# Designing a minibinder against a VgrG3-like protein

The target is the type VI secretion system spike protein VgrG3-like C-terminal domain-containing protein from Novosphingobium.

Target sequence: MNSIAFNRKPIFDAVRRLLERGFTQAEVEMLDRAIDLALGVIVSSVRRKLGSLSEHFESGGRGPGTVSGGQGDPGGVSYGTYQLSSRTGTAAKFMQAEGSVWARAFGKAVPGGAAFSRVWREVADREPEAFGAAQHAFIERTHYRPVVAGVLKETGLDLDARHQALRDATWSVAVQHGGAARILACAVKETDKRASRNDAAPYDRALLEAIYAHRGAYVLRVANRASATSARTLRSIVKNRYPAELKEALAMLDAG

Starting binder sequence: MERLFRKLADIFRSLFEKYDPEPSVINRAAGILLRAVLPILESSGGITDDQYERIDDFIEEYAR

This is the structural model for those sequences.
Amino acid sequence: MNSIAFNRKPIFDAVRRLLERGFTQAEVEMLDRAIDLALGVIVSSVRRKLGSLSEHFESGGRGPGTVSGGQGDPGGVSYGTYQLSSRTGTAAKFMQAEGSVWARAFGKAVPGGAAFSRVWREVADREPEAFGAAQHAFIERTHYRPVVAGVLKETGLDLDARHQALRDATWSVAVQHGGAARILACAVKETDKRASRNDAAPYDRALLEAIYAHRGAYVLRVANRASATSARTLRSIVKNRYPAELKEALAMLDAG
Amino acid sequence: MERLFRKLADIFRSLFEKYDPEPSVINRAAGILLRAVLPILESSGGITDDQYERIDDFIEEYAR
């Protein structure tokens, strides 16, 4: 959590002086969201970036300006590093929140349309770091944070307070799976039977191993009900990606 | 108006300097705040479309 004690009053005072009036509630909310995003950019630059463990698997070489799919595609158009969907409304939700900083550039253009796709690429080309940071912040807020909160509620363990390797493993599970909180909570409960939370390094190692075991088992169950092509991909992920990702996470843990 | 946005940018930058980030990161953070301010000013009727475009260009250059 970006719970830096940051005094927002100077920002509001400076803007109020420029406006020579008070703020509407909508204006306060917009400025607060921008402050949250700006602070997130600062914190990420002085701390290890959340989600680096799985980045190359998640992005597939995609950048913040990537536009995938086409007009008339039943699956819709997918935007950016995390492939925010026009069909599911995820791209629109991003534009109402972290992306709202660029709302004027998009005007009335709607996700999935050619004009929206063109502006998305233009914004990313002009401001790749800021726009990329907004996409990352959206995923953190909508995927990572709810999963951490759900696991904390169910198990009492705050995964965000553990080693960076566990924070990144949590990110990886949260981004990929709708059932992420269940996978993680099951792993925590299993680990609690075998290790003490107070013995941090052995506990965190056992938990990482349990996370990837439960994740693998879940994906294999999905594969058993999938088409032959999808099943092959899912089994390859379990056989190849997850062991490599776990090895990297354990190396992060051993490095300190 | 552009001058006022430059002063505002300096104020915002100064608020983030204590975290010792790279200069481009400070500019990017301040630029995010400036970009939120611009439509607030527009809704007040305090700037023309031409002023908006020039300030938008300034913010883009500043936050690059």
């Amino acid at each position: 959590m970006n719970s830096i004690a940051f005094n927002r009053k100077p920002i509001f005072d400076a803007v109020r002086r420029l406006l020579e009036r008070g703020f509407t509630q909508a204006e306060v909310e917009m400025l607060d969201r921008a402050i949250d995003l700006a602070l997130g950019v600062i914190v990420s630059s002085v701390r290890r970036k959340l989600g680096s463990l799985s980045e190359h698997f998640e992005s597939g070489g995609r950048g913040p300006g990537t536009v995938s799919g086409g007009q008339g595609d039943p699956g819709g158009v997918s935007y950016g590093t995390y492939q925010l969907s026009s069909r599911t409304g995820t791209a629109a939700k991003f534009m109402q929140a972290e992306g709202s900083v660029w709302a004027r550039a998009f005007g009335k253009a709607v996700p999935g349309g050619a004009a929206f796709s063109r502006v998305w690429r233009e914004v990313a080309d002009r401001e790749p770091e800021a726009f990329g940071a907004a996409q990352h912040a959206f995923i953190e807020r909508t995927h990572y944070r709810p999963v951490v909160a759900g696991v904390l509620k169910e198990t009492g363990l705050d995964l965000d307070a553990r080693h960076q390797a566990l924070r990144d493993a949590t990110w990886s599970v949260a981004v990929q799976h709708g059932g992420a909180a269940r996978i993680l909570a099951c792993a925590v409960k299993e680990t609690d039977k075998r290790a003490s939370r107070n013995d941090a390094a052995p506990y965190d190692r056992a938990l990482l191993e349990a996370i990837y075991a439960h994740r693998g088992a879940y994906v294999l169950r999905v594969a058993n009900r999938a088409s032959a092509t999808s099943a092959r991909t899912l089994r390859s992920i379990v056989k190849n990606r997850y062991p490599a990702e776990l090895k990297e996470a354990l190396a992060m843990l051993d490095a300190g | 108006m552009e001058r006022l946005f430059r002063k505002l940018a300096d104020i915002f930058r100064s608020l983030f300097e204590k975290y010792d980030p790279e200069p481009s990161v400070i500019n990017r953070a301040a630029g995010i705040l400036l970009r939120a301010v611009l439509p607030i000013l527009e809704s007040s009727g305090g700037i023309t479309d031409d002023q908006y475009e020039r300030i938008d260009d300034f913010i883009e250059e500043y936050a690059r």

Nothing here is measured: all structures and effects on binding are a model's predictions.

## Binder helix 2 and its neighbours

The first variant makes four mutations in binder helix 2: V25M, A29M, R35V and L41Q. In the starting design, V25 and A29 flank target I42, R35 lies against target V101 and W102 and pairs with E127, and L41 touches target L18 and L19. The variant ranks far worse, so the starting design remains the parent, the design on which further mutations are made. No reliable bound arrangement emerges, so contacts cannot explain the result. Crowding by the methionines and loss of the salt bridge are both plausible.

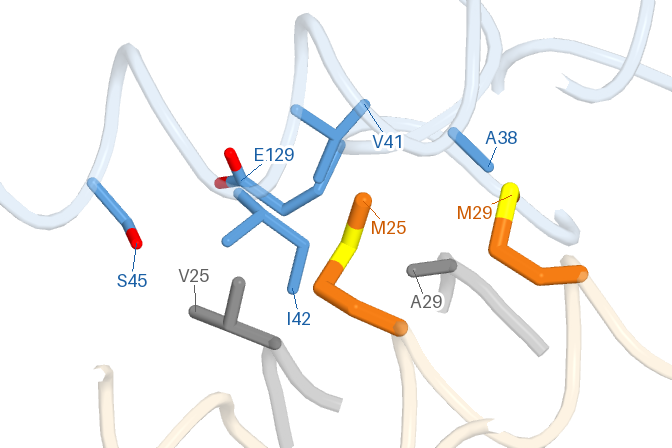
V25M and A29M overlaid on the parent's pose, with old side chains gray, new ones orange, and target A38, V41, I42, S45 and E129 blue. These views use one predicted model apiece and draw its polar contacts as dashes; some don't hold up in repeat predictions, and the text doesn't count them.

I40T and E60I change a binder isoleucine touching target L19, E27 and M30, and a glutamate paired with target R126. The ranking hardly moves, and neither is kept. T40 loses target M30, while I60 rests against target R126 and E127. The mutations may each be neutral, or they may cancel.

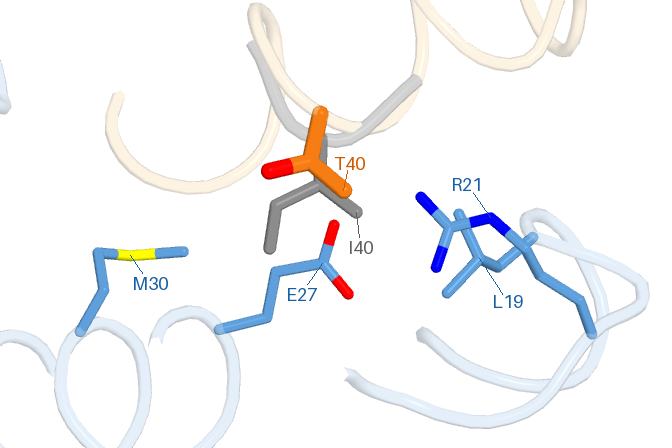
I40T beside target L19, R21, E27 and M30.

Next come L33V, P39V, L41N and G46K. Binder L33 meets target I11, A34, I35 and A38, P39 grazes target M30, L41 touches target L18 and L19, and G46 has no lasting contact. This combination is predicted to stabilize the complex and becomes the parent. V33 keeps only target I35, V39 settles against target M30 and V101, N41 retains target L19, and K46 stays free. Replacing proline may regularize the helix while adding nonpolar contact, although no mutation can be credited alone.

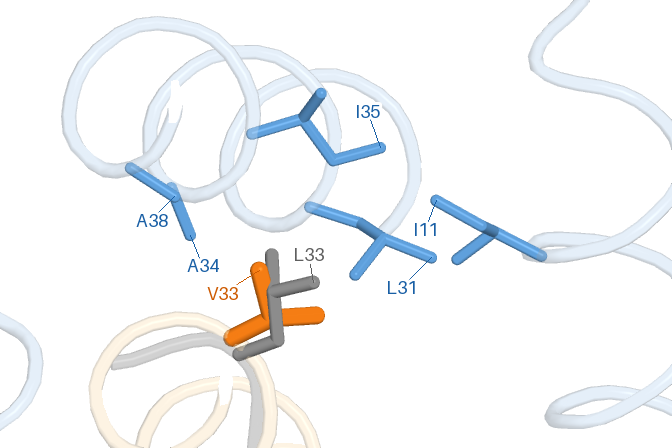
L33V among target I11, L31, A34, I35 and A38.

V25A shortens a side chain lying on target V41, I42 and S45, while D57R reverses a charge paired with target R126. Predicted stability is essentially unchanged, and the parent stays. A25 only brushes its neighbours and R57 makes no steady contact, which suggests that neither original interaction is essential.

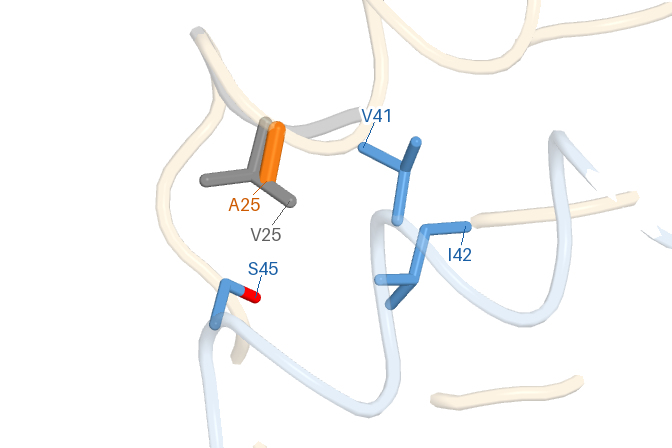
V25A facing target V41, I42 and S45.

## The flanking helices and the edges of the site

In binder helix 1, F12L replaces a ring that now rests on target A38, L39 and I42. The variant ranks level with the parent and is not retained. L12 touches target I11 instead, and binder M1, L4 and F5 reach target L18. Helix 1 appears able to trade one set of hydrophobic contacts for another.

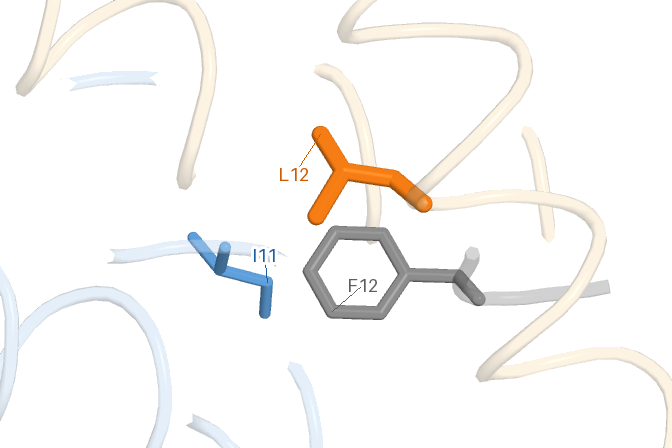
F12L near target I11, with the parent overlaid on the variant's pose.

R28Y and V37L alter binder residues that touch, respectively, target V41, E129 and A130, and target V15. The pair is predicted to destabilize the complex severely and is dropped. The binder shifts: Y28 reaches target V101, W102 and the backbone of E98, while L37 moves to target L18 and L19. Binder P21 and V25 lose contact with target I42 and V41, respectively. The new side chains may fit only by disturbing the packing elsewhere.

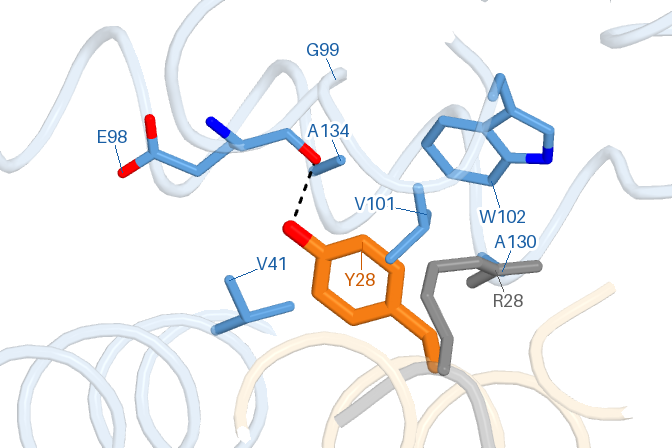
R28Y near target V41, E98, V101 and W102, with the parent overlaid on the variant's pose.

At the binder's C-terminus, R64W replaces an arginine that hydrogen-bonds to the backbone of target D125 and R126. It ranks worse, so arginine stays. The tryptophan keeps the bond to target R126 and lies along R126, E127 and P128, but binder I40 loses target L19 and binder S43 loses its hydrogen bond to target E27. Accommodating the ring seems to cost contacts in another part of the interface.

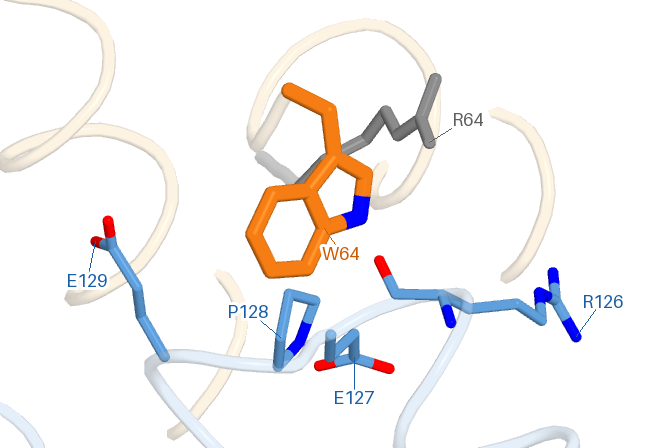
R64W beside target R126, E127, P128 and E129, with the parent overlaid on the variant's pose.

Y19L is paired with Q51E. Binder Y19 touches target V46 and hydrogen-bonds to R47, whereas Q51 has no persistent target partner. This variant ranks better, and both mutations are carried forward. L19 keeps target V46 without the hydrogen bond, and E51 remains off the interface. A compact nonpolar residue apparently suffices at position 19, though the gain could also come from the added charge at 51.

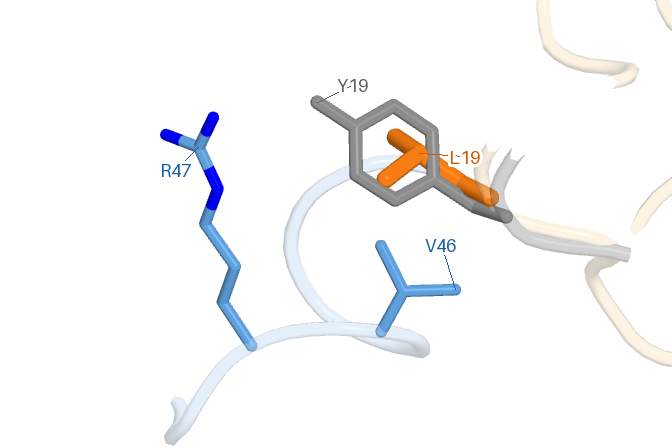
Y19L next to target V46 and R47.

## The core and the charged rim

Another variant combines A29V, V33L, S43Y and R64H. Binder A29 faces target A38 and I42, V33 touches target I35, S43 hydrogen-bonds to target E27, and R64 bonds to the backbone of target R126. Together they are predicted to destabilize the complex, and none is kept. V29 adds target V41 and L33 adds target L31 and A34, but Y43 and H64 disengage. Lost hydrogen bonds, a crowded core, or both could be responsible.

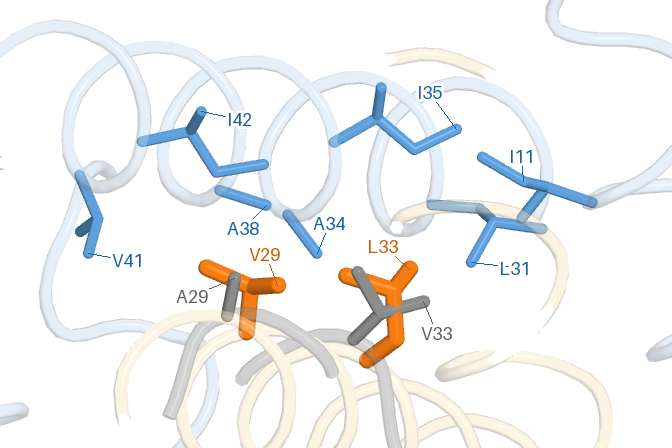
V33L and A29V against target L31, A34, I35, A38, V41 and I42.

A36R and I40S act near the end of binder helix 2. A36 lightly touches target M30, A34 and V101, while I40 lies on target L19, E27 and M30 and bonds through its backbone to R21. The variant ranks far worse and is discarded. R36 gains a salt bridge to target E127 and S40 a hydrogen bond to target E27, yet the isoleucine's packing disappears and binder R35 leaves target V101. The new polar contacts probably cannot repay the disruption of a hydrophobic patch.

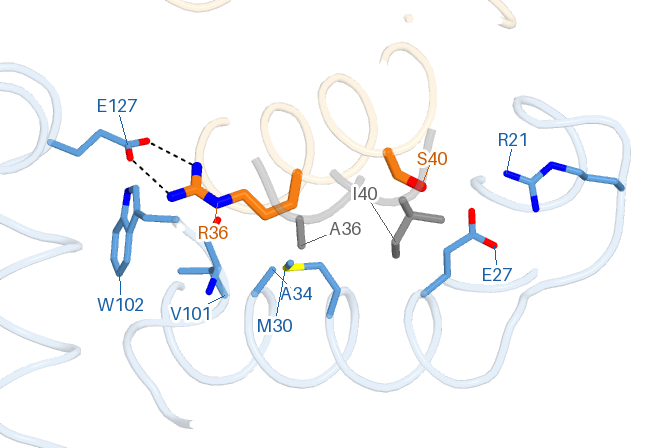
A36R and I40S among target R21, E27, M30, A34, V101 and E127.

E60V, in binder helix 3, removes the glutamate that forms a salt bridge with target R126. On its own it is predicted to stabilize the complex, and it joins the parent. V60 lies against target R126 and E127. Valine may cover the nonpolar parts of these side chains while removing a negative charge near target E127. Isoleucine makes the same contacts in the earlier I40T and E60I variant, where I40T may mask a benefit.

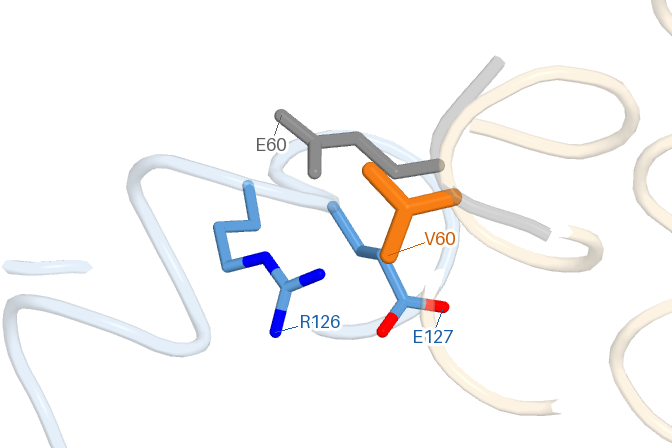
E60V beside target R126 and E127.

V39P restores proline where valine touches target M30 and V101, and E42A removes a glutamate paired with target R104. The result ranks worse, leaving the parent in place. P39 now only skims target M30, and A42 scarcely reaches target R104. Either loss could matter, as could proline's tendency to distort a helix.

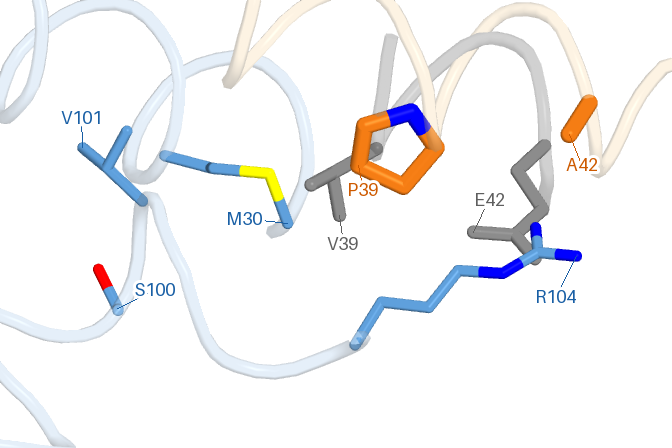
V39P and E42A near target M30, S100, V101 and R104.

D57E lengthens a binder acid that pairs with target R126. No appreciable change in stability is predicted, and aspartate is retained. E57 has no steady target contact. As with D57R, the salt bridge vanishes at no evident cost, so it probably contributes little.

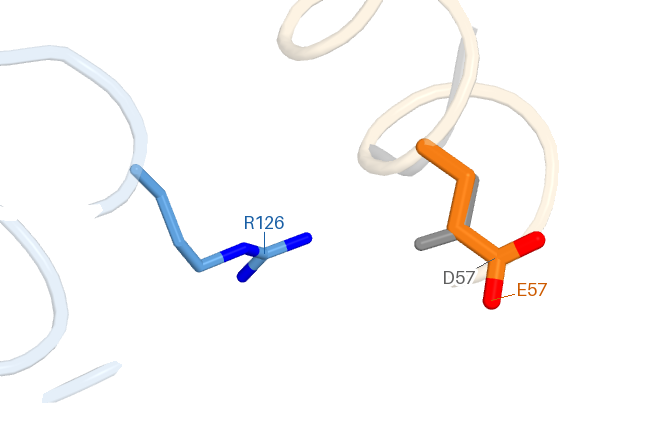
D57E with target R126.

R28A trims the binder arginine that lies across target V41, E129 and A130. This single mutation is predicted to destabilize the complex and is not adopted. Alanine retains only a glancing contact with target E129. The long arginine side chain therefore seems useful as a packing surface, even without a salt bridge in the parent.

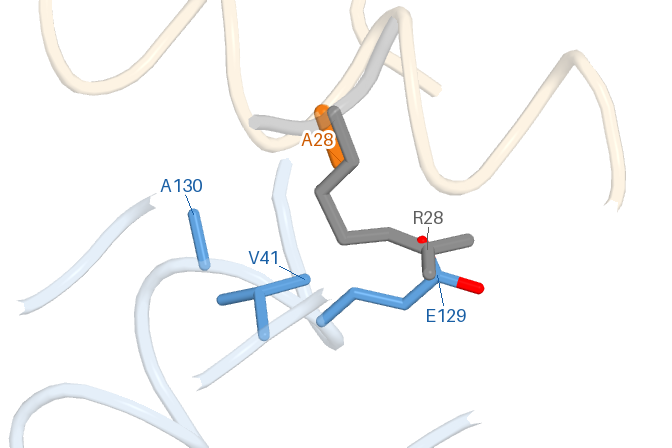
R28A facing target V41, E129 and A130.

## Along binder helices 1 and 2

L15P and L19A replace binder leucines that touch target F6 and V46, respectively. The variant ranks much worse, and both leucines stay. Neither new residue holds a target contact, the binder shifts, and binder E42 stops packing against target R104. Proline lacks the amide hydrogen needed within a helix, so distortion of helix 1 may compound the lost hydrophobic contact.

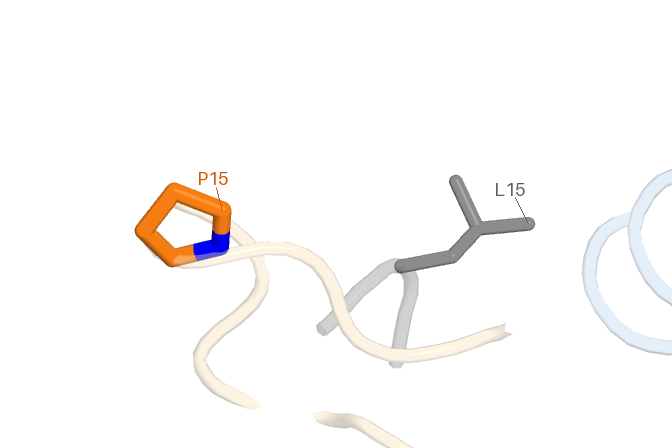
L15P, with the parent overlaid on the variant's pose.

K7T changes a lysine resting on target A14, and A29F an alanine facing target A38 and I42. A large destabilization of the complex is predicted, so the parent stands. T7 nearly loses target A14. F29 extends to target I11, while binder F12 loses target A38 and L39 and binder F16 loses target V43. The added ring probably competes with these phenylalanines for space, although its effect is not isolated.

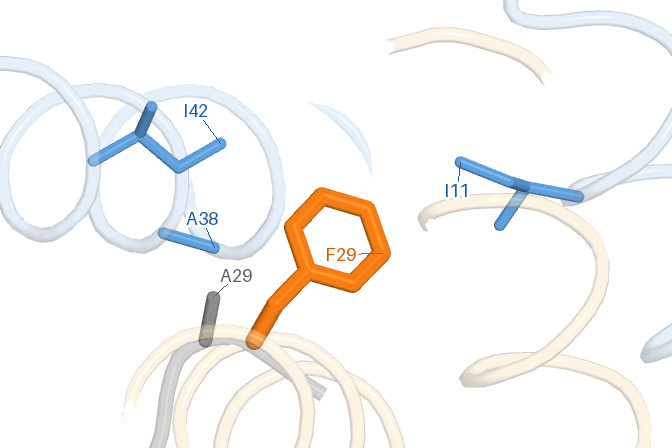
A29F among target I11, A38 and I42.

N41L restores leucine where asparagine touches target L19, and V60K replaces the valine on target R126 and E127. This pair ranks far worse and is set aside. L41 regains target L18, with some rearrangement of helix 1 contacts, while K60 brings a positive charge close to target R126. Repulsion is a likely contributor, but leucine may share responsibility.

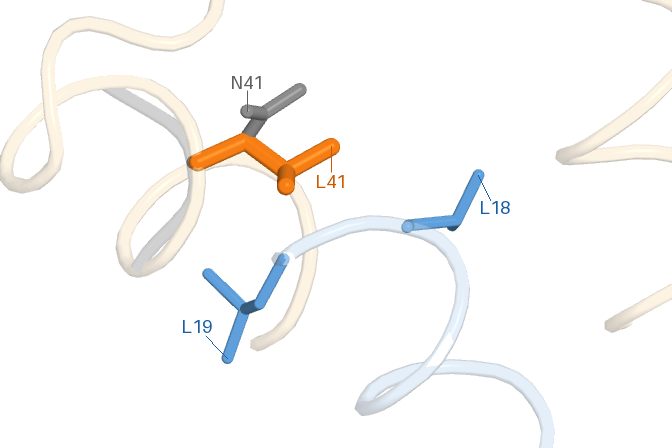
N41L beside target L18 and L19.

E42L and S44T alter the binder's salt bridge to target R104 and its hydrogen bond to target R21. They are predicted to destabilize the complex strongly and are not kept. L42 still touches target R104 but cannot pair with its charge, and T44 only grazes target R21 and E27. Nearby, binder I40 and S43 lose their hydrogen bonds and N41 leaves target L19, suggesting that the contacts at this helix end depend on one another.

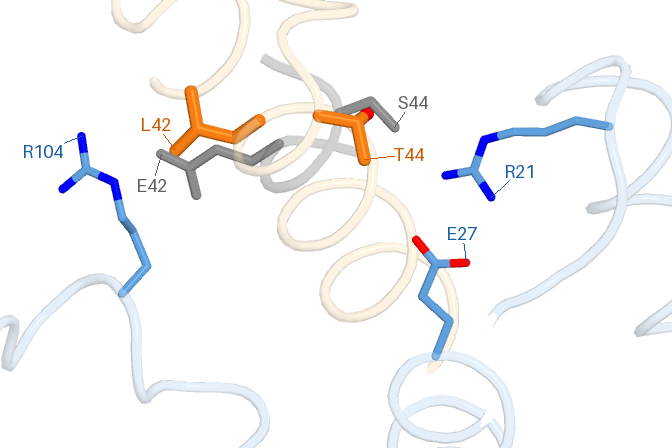
E42L and S44T near target R21, E27 and R104.

## The interface as a whole

The best design is the parent established by E60V, which also carries Y19L, L33V, P39V, L41N, G46K and Q51E. It ranks far better than the start, and its interface is predicted with confidence.

Final binder sequence: MERLFRKLADIFRSLFEKLDPEPSVINRAAGIVLRAVLVINESSGKITDDEYERIDDFIVEYAR

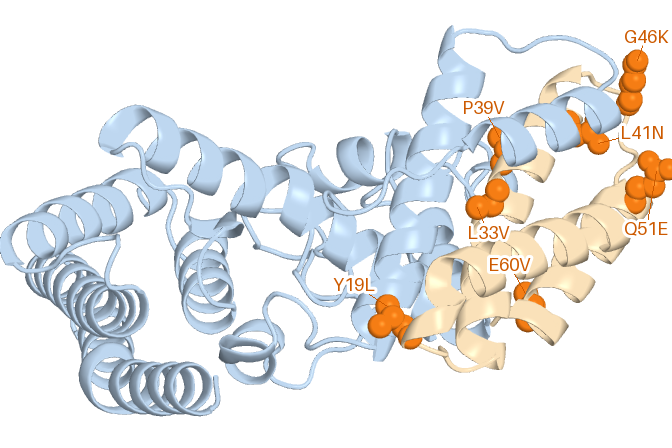
The final complex, with the target pale blue, the binder pale orange, and side chains that differ from the start as orange spheres.

The predictions favor a closely fitted hydrophobic core. Binder F12 and F16 cover target L39 and I42, L15 and L19 reach target F6 and V46, and V39 and I40 cover target M30, V101 and L19. The best design keeps alanine at binder positions 29 and 36 and valine at 33 and 37. Leucine at 12 and alanine at 25 appear tolerated.

At the rim, the predictions favor a long arginine at binder position 28, arginine over tryptophan at 64, and valine at 60 against target R126 and E127, each supported by a single mutation. Combined mutations also point to an acid at binder position 42 for target R104, and serines at 43 and 44 for target E27 and R21.

The lower-ranking combinations suggest avoiding bulk at binder positions 29 and 36, proline at 15 or 39, serine at 40, and positive charge at 60. On this target, an extra contact is no assurance of a predicted gain, particularly when it displaces packing or hydrogen bonds that are already in place.